A leucine in one of the target's helices stands out at this site, with side chains from separate binder helices converging on it. The target is an XRE family transcriptional regulator with a cupin sensor, from Demequina, and its partner is a 63-residue minibinder. Every structure and binding effect described here is computed, not measured.

Target sequence: MTAAGGEPDEAAARLGTRLRELRKARRLTLVQLADATGLSHPFLSQVERGLANLSLQSLRRIAVALETSPVELVAAAEPGEGASPRRIEVVRAGSRRPTPEGFARGEAVSLARGARPFTPILVESDAVEPGETFVHAEDEFVYVVAGSPQVEVDGKVHTLPAGDSVYYAGGVAHRWWSERPYRLLVVKQQVR

Starting binder: MSFLAKRDRAVFLKLVEIFRKNPELGTNEPGAIEAIRKADPDASPEDVYLFLGLVAFQLRREQ

Structure prediction before any mutation:
Amino acid sequence: MTAAGGEPDEAAARLGTRLRELRKARRLTLVQLADATGLSHPFLSQVERGLANLSLQSLRRIAVALETSPVELVAAAEPGEGASPRRIEVVRAGSRRPTPEGFARGEAVSLARGARPFTPILVESDAVEPGETFVHAEDEFVYVVAGSPQVEVDGKVHTLPAGDSVYYAGGVAHRWWSERPYRLLVVKQQVR
Amino acid sequence: MSFLAKRDRAVFLKLVEIFRKNPELGTNEPGAIEAIRKADPDASPEDVYLFLGLVAFQLRREQ
């Protein structure tokens, strides 16, 4: 066994363990999670035990129901990523982890590891055209570090210069774009 | 990514290869989206977004 990577069964087991932890933290039974995801109770039981594989759609449905993101679930399946979070964590610029939101809107790097109450994300990009609107269950806070991106929230467009911020609750449709390079600090809720 | 269903895993591995050979796609969203849609023409917008994140995660992990 190599310390750097888990075997296939180990990754599935770590993912399943994380899913069970999140489900219990939300006080959901497997039947309730099945209802919320449209997946069967036996399938979810097998997933939690690391015995079944997930389609992207199933992974996303589970993440939405547990109010987390699919990439964060996948990250939790890495060796050592499912351990209890350190009380103090210093993250160096070269060791940050990417997120799907930043990849779709420029580079996004998580500034904290593991299961935390929230995920701070640094987003940096060149000029970018408006993309698709996003909706997710997590609350988000956005602070503009540099540039003047346009942020559409609930159908209304705001130009936010450096120093400005916006908070939107889960379920509010949003997107951002910019005619110039920009940098954001995004703090995304993470349910424990 | 051993926990992914067979079809999704196959697409994912193909995308990892494409992005590995074309690292500029990591900062070119229109190009990255196009590459994903060519690899999986039936992908929903949500699946395209998820493929982007998973590929980025995998490539960083390999560094």

At the start, the binder's opening loop pairs its backbone with target Leu54. Binder helices 1 and 4 meet at the prominent leucine, target Leu56, and helix 4 also forms salt bridges with target Arg60 and Glu78. Each step makes replacements in the parent, the best binder so far.

## Step 1

Phe3Glu + Glu46Ile + Phe57Glu + Arg60Glu would impair recognition of the target. True? True: predicted recognition is severely impaired, and no reliable pose emerges.

In the parent, loop residue Phe3 rests against target Ala12, Leu15 and Val74. On helix 4, Phe57 covers target Val74, Ala75 and Glu78, while binder Glu46 and Arg60 meet target Arg60 and Pro98, respectively. Putting carboxylates against largely nonpolar surfaces is probably costly, though no single replacement can be blamed.

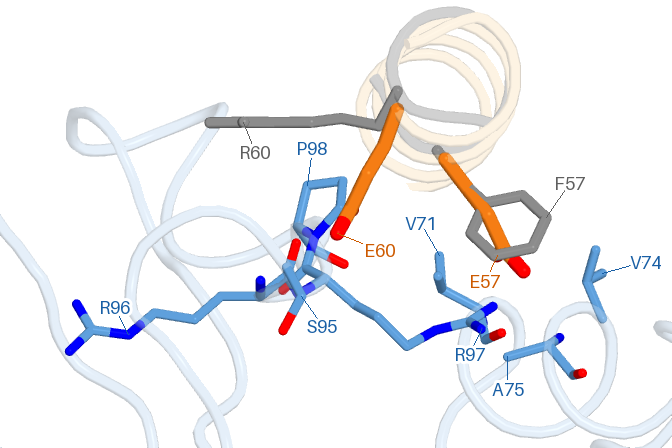
Phe57Glu + Arg60Glu laid onto the parent's pose near target Val74, Ala75 and Pro98, with old side chains gray, new ones orange and target residues blue. In every panel, a dashed line is a polar contact in that particular model; the text goes by what most predictions agree on, which may be fewer bonds.

## Step 2

Is binding lost with Asp8Glu + Ala56Arg? No, predicted binding improves, and this variant becomes the parent.

In helix 1, Glu8 keeps the aspartate's contacts with target Ser55 and Leu56, including a hydrogen bond to the latter's backbone. In helix 4, Ala56 touched target Phe103, but arginine finds no lasting partner. The pose shifts, and binder Arg60 leaves target Pro98. The longer acid may reach its partner more comfortably, but the contacts do not explain the gain.

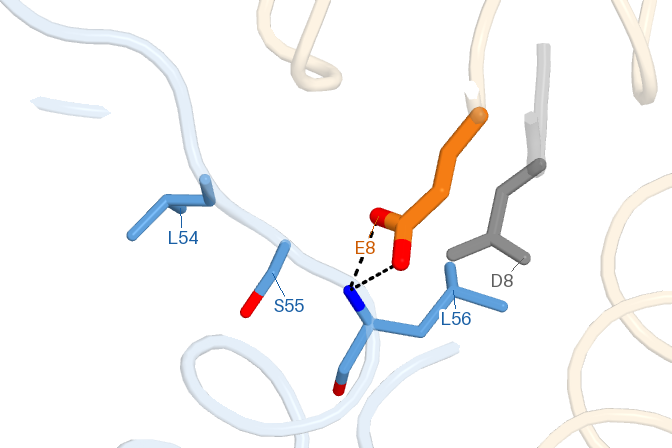
Asp8Glu beside target Leu54, Ser55 and Leu56.

## Step 3

Is Phe3Met + Phe57Tyr better, worse or the same as the parent for binding? Worse, by prediction, so the parent stays.

Binder Met3 keeps the backbone bond and still meets target Ala12 and Leu15, but neither new residue holds target Val74. In a shifted pose, binder Tyr57 also leaves target Glu78 and joins binder Arg60 against target Pro98. Uncovering the valine plausibly sacrifices hydrophobic packing.

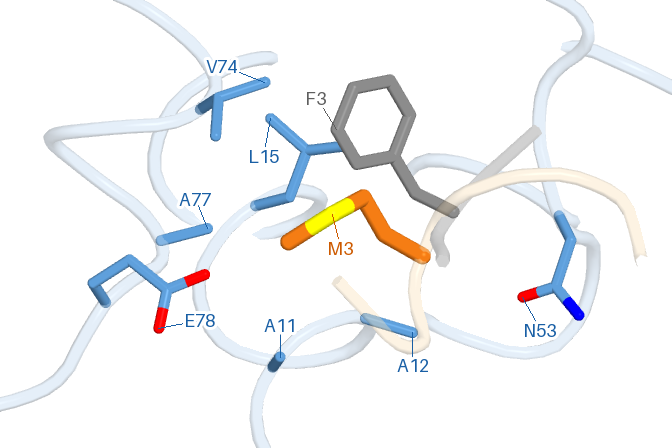
Phe3Met among target Ala12, Leu15 and Val74.

## Step 4

Does Leu4Glu + Arg9Ala + Leu25Glu + Gln63Phe impair binding? Yes, predicted binding falls sharply, with no dependable pose, and the variant is dropped.

In the parent, loop residue Leu4 grazes target Asn53, Leu54 and Leu56, and Arg9 in helix 1 brushes that same asparagine. Binder Leu25 and Gln63 make no sustained contact. Such light contacts hardly explain the loss; charging the leucines may disturb the opening loop or helix 2.

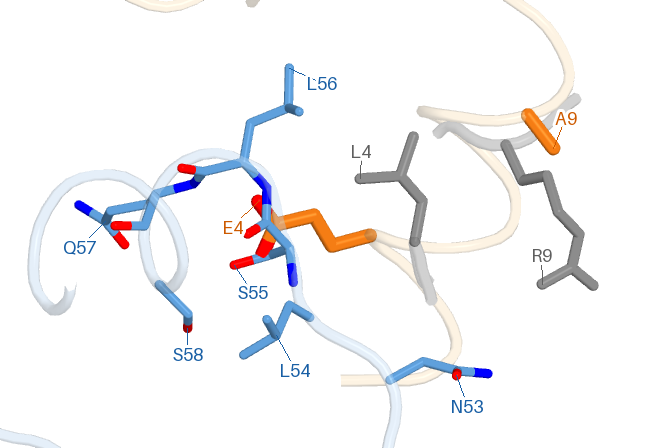
Leu4Glu + Arg9Ala laid onto the parent's pose beside target Asn53, Leu54 and Leu56.

## Step 5

Phe19Leu + Gly26Tyr + Ser44Trp + Gly53Leu would impair recognition. True? True: modelled recognition is far poorer, the pose is uncertain, and the parent stands.

Binder Phe19 and Gly26, in helices 1 and 2, had no stable target contact. Loop residue Ser44 skimmed target Arg60, and Gly53 in helix 4 skimmed target Val71. Enlarging the small residues could cause crowding, while shrinking Phe19 could loosen the binder's fold.

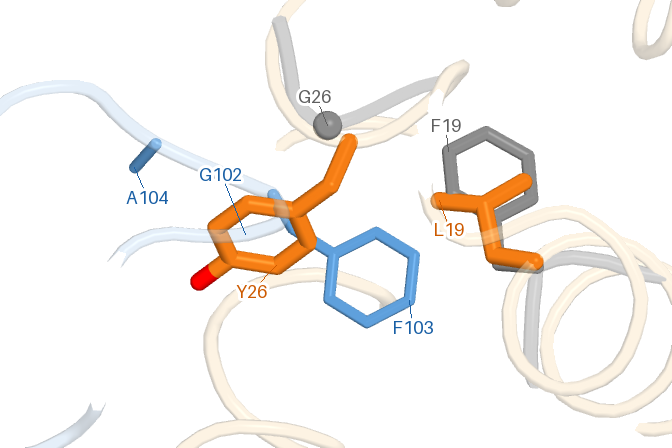
Gly26Tyr + Phe19Leu laid onto the parent's pose, with target Gly102, Phe103 and Ala104.

## Step 6

Is binding lost with Thr27His + Gln63His? No, it is predicted to stay about the same, and the parent is retained.

His27 in binder helix 2 gains a glancing contact with target Phe134, while the binder's last residue remains uninvolved. Both positions seem peripheral enough to accept another polar side chain.

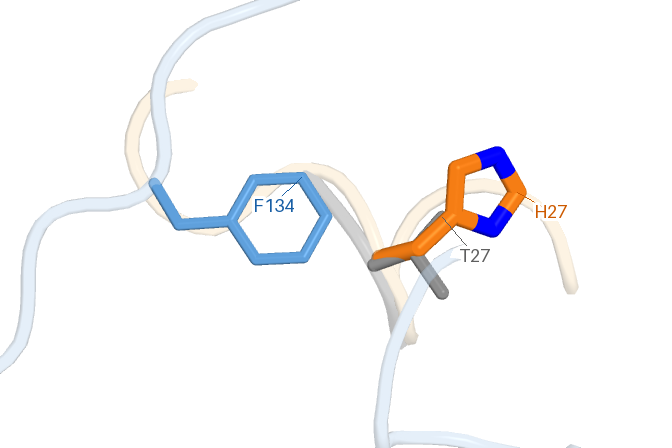
Thr27His near target Phe134, with the parent laid onto the new pose.

## Step 7

How does Thr27Leu + Glu46Gln + Asp47Arg + Gly53Ala compare with the parent: better, worse or the same? Far worse in predicted binding, without a trustworthy pose, so it is discarded.

Binder Glu46 lay against target Arg60, and binder Asp47 formed a salt bridge with that arginine while touching target Leu56. Removing both acids and adding a positive charge probably turns attraction into repulsion. Binder Thr27 and Gly53 had little or no contact, though their replacements may contribute.

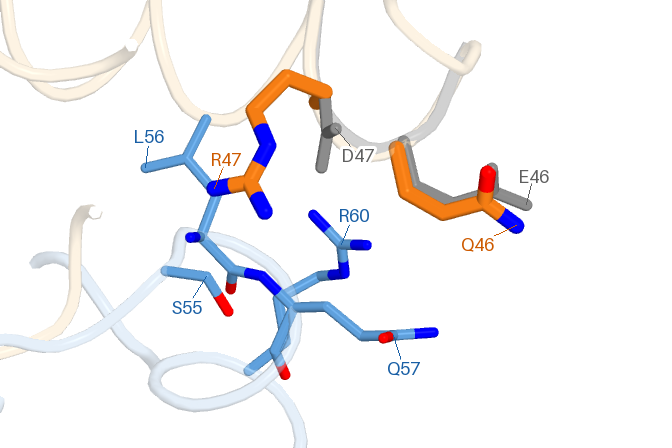
Glu46Gln + Asp47Arg laid onto the parent's pose by target Leu56 and Arg60.

## Step 8

Does Phe19Leu + Leu54Tyr impair binding? Yes, computed binding is much weaker and no convincing pose is found, leaving the parent in place.

Binder Leu54 in helix 4 sat against target Val74, where a bulkier tyrosine may not fit. However, Phe19Leu also appears in step 5, so damage to the fold is another possible cause.

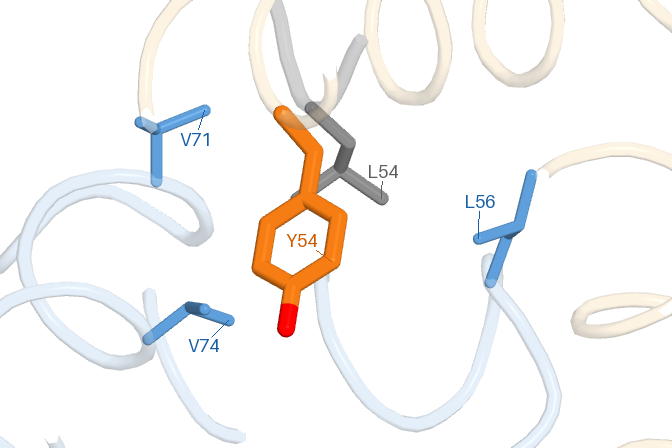
Leu54Tyr laid onto the parent's pose among target Leu56, Val71 and Val74.

## Step 9

Arg56Lys + Leu59Asn would impair recognition. True? True, predicted recognition declines, and neither replacement is kept.

These helix 4 positions have no persistent target contact before or after, so the interface offers no explanation. Asparagine favors helices less than leucine does and might weaken the end of this one.

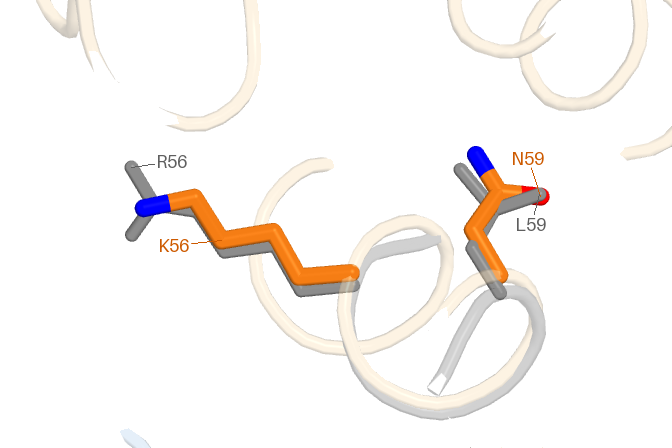
Arg56Lys + Leu59Asn, with the parent laid onto the new pose and no target residue near enough to draw.

## Step 10

Is binding lost with Phe3Met + Glu46Gln + Phe51Leu + Arg56Leu? Yes, predicted binding declines, and the parent remains.

Binder Met3 gains target Ala11 but again misses Val74, suggesting that the ring spans this patch better. In helix 4, Gln46 still meets target Arg60, Leu51 still meets target Leu56, and position 56 stays unengaged. Binder Glu8 also loses its hydrogen bond to the target backbone, another possible cost.

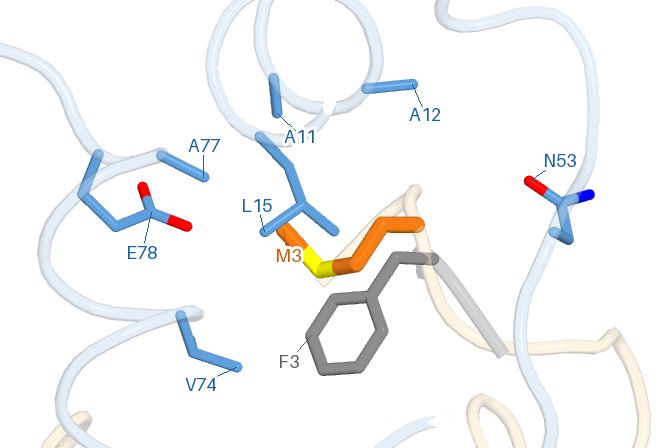
Phe3Met with target Ala11, Ala12, Leu15 and Val74.

## Step 11

Would Leu4Gln + Phe57Lys bind better than the parent, worse or the same? Much worse, the prediction says; the variant cannot be placed reliably and is set aside.

Binder Phe57 covered target Val71, Val74, Ala75 and Glu78. Lysine might seem suited to the glutamate, but it probably covers the nonpolar residues poorly. The binder's lightly touching Leu4 also turns polar, so the cause is unresolved.

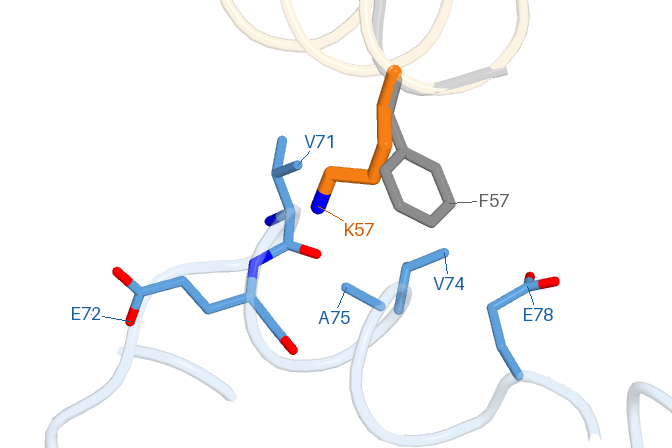
Phe57Lys laid onto the parent's pose near target Val71, Val74, Ala75 and Glu78.

## Step 12

Does Ser2Gln + Leu4Asn impair binding? Yes, expected binding drops steeply, with no credible pose, and the parent is unchanged.

Binder Ser2 formed a hydrogen bond with target Asp9, which the longer glutamine may not reproduce. Binder Leu4 only brushed the target, yet every variant making it polar fares badly. It may help organize the loop, although it is never replaced alone.

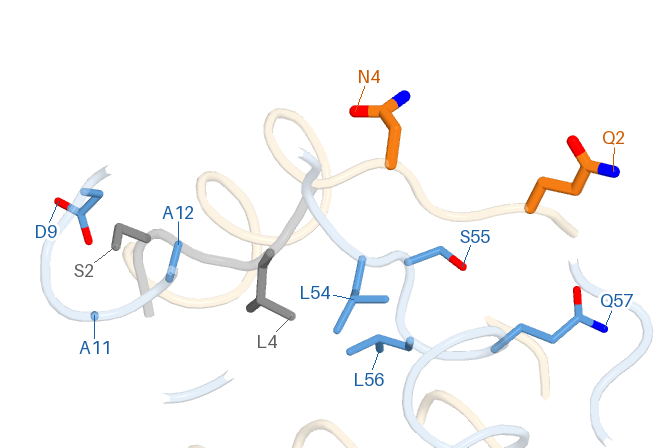
Ser2Gln + Leu4Asn laid onto the parent's pose by target Asp9, Leu54 and Leu56.

## Step 13

Ala32Gly + Val48Gln + Gly53Ala + Phe57Tyr would impair recognition. True? Not true; predicted recognition improves, and all four replacements enter the parent.

Where glycine grazed target Val71, binder Ala53 now rests against target Glu101. Binder Tyr57 gives up target Glu78 but holds Val71, Ala75 and, unlike in step 3, Val74. Binder Phe3 adds target Ala11, while positions 32 and 48, in helices 3 and 4, still lack steady contact. Closer packing may explain the gain, but both Ala53 and Tyr57 also occur in poorer variants, so context seems to matter.

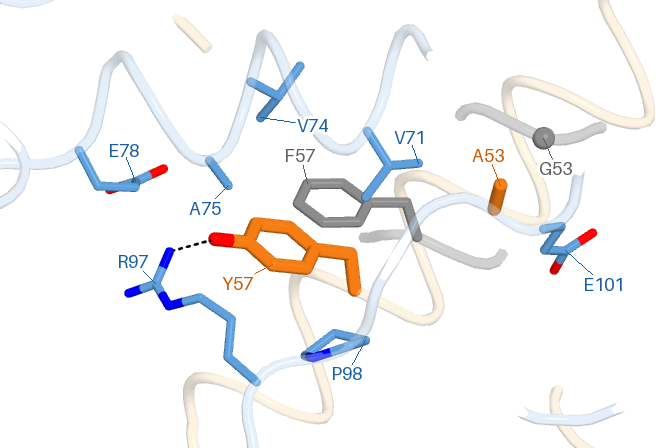
Phe57Tyr + Gly53Ala with target Val71, Val74, Ala75 and Glu101.

## Step 14

Is binding lost with Ala35Val + Phe51Tyr? No, modelled binding strengthens, and this variant becomes the parent.

Binder Tyr51 lies against target Leu56 as phenylalanine did, and position 35 in helix 3 stays off the interface. These contacts leave the improvement unexplained. Tyrosine keeps the ring and adds a polar edge, while valine might improve the binder's internal packing.

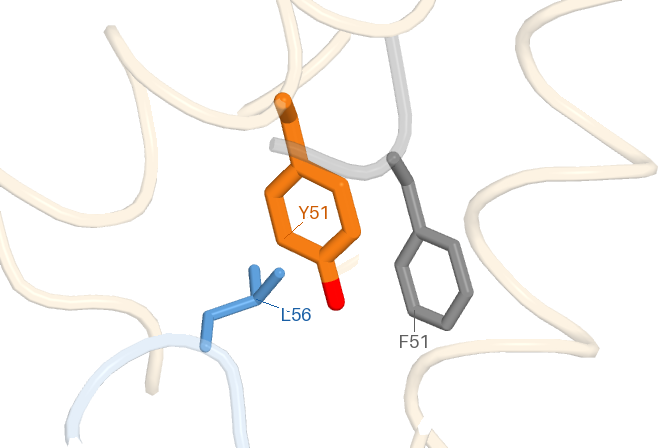
Phe51Tyr beside target Leu56.

## Step 15

Is Ala5Pro + Gly26Gln better, worse or the same as the parent? About the same in predicted binding, so it is not carried forward.

Binder Ala5 shared a backbone hydrogen bond with target Leu54. Proline, which has no amide hydrogen, loses that bond but nestles against target Asn53, Leu54 and Ser55, perhaps compensating. Binder Phe3 lets go of target Ala11, and binder position 26 still has no regular partner.

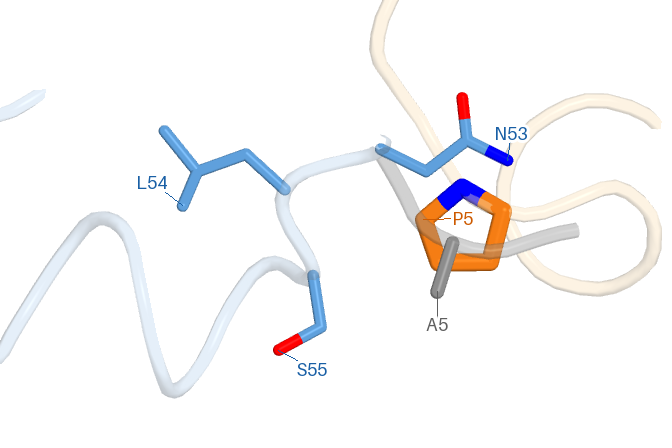
Ala5Pro beside target Asn53, Leu54 and Ser55.

## The resulting design

The best design comes from step 14 and is predicted to bind far better than the start. It carries Asp8Glu + Ala32Gly + Ala35Val + Val48Gln + Phe51Tyr + Gly53Ala + Ala56Arg + Phe57Tyr.

Final binder: MSFLAKRERAVFLKLVEIFRKNPELGTNEPGGIEVIRKADPDASPEDQYLYLALVRYQLRREQ

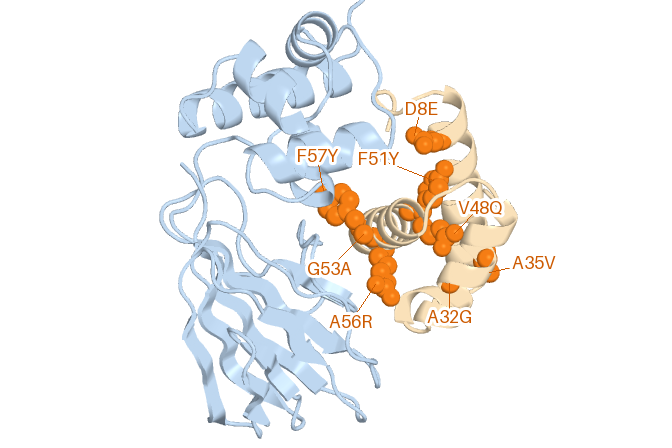
The final complex, with the target pale blue, the binder pale orange and side chains that differ from the start as orange spheres.

What does this target want? Since no replacement is tested alone, each preference is an inference. In the binder's opening loop, the predictions favor Ser2 bonded to target Asp9, Phe3 spanning target Ala12, Leu15 and Val74, a nonpolar Leu4, and a backbone paired with target Leu54. Around target Leu56, they favor glutamate at binder position 8 and an aromatic ring at 51.

Along binder helix 4, they favor acids at 46 and 47 facing target Arg60, a small residue at 53, and Arg61 opposite target Glu78. Binder Leu50, Leu54 and an aromatic residue at 57 cover the target's nonpolar stretch from Pro70 to Ala75.

The predictions disfavor variants with charge at binder positions 3 or 57, methionine at 3, polar residues at 4, a positive charge at 47, bulky replacements at 53 or 54, or leucine in place of Phe19.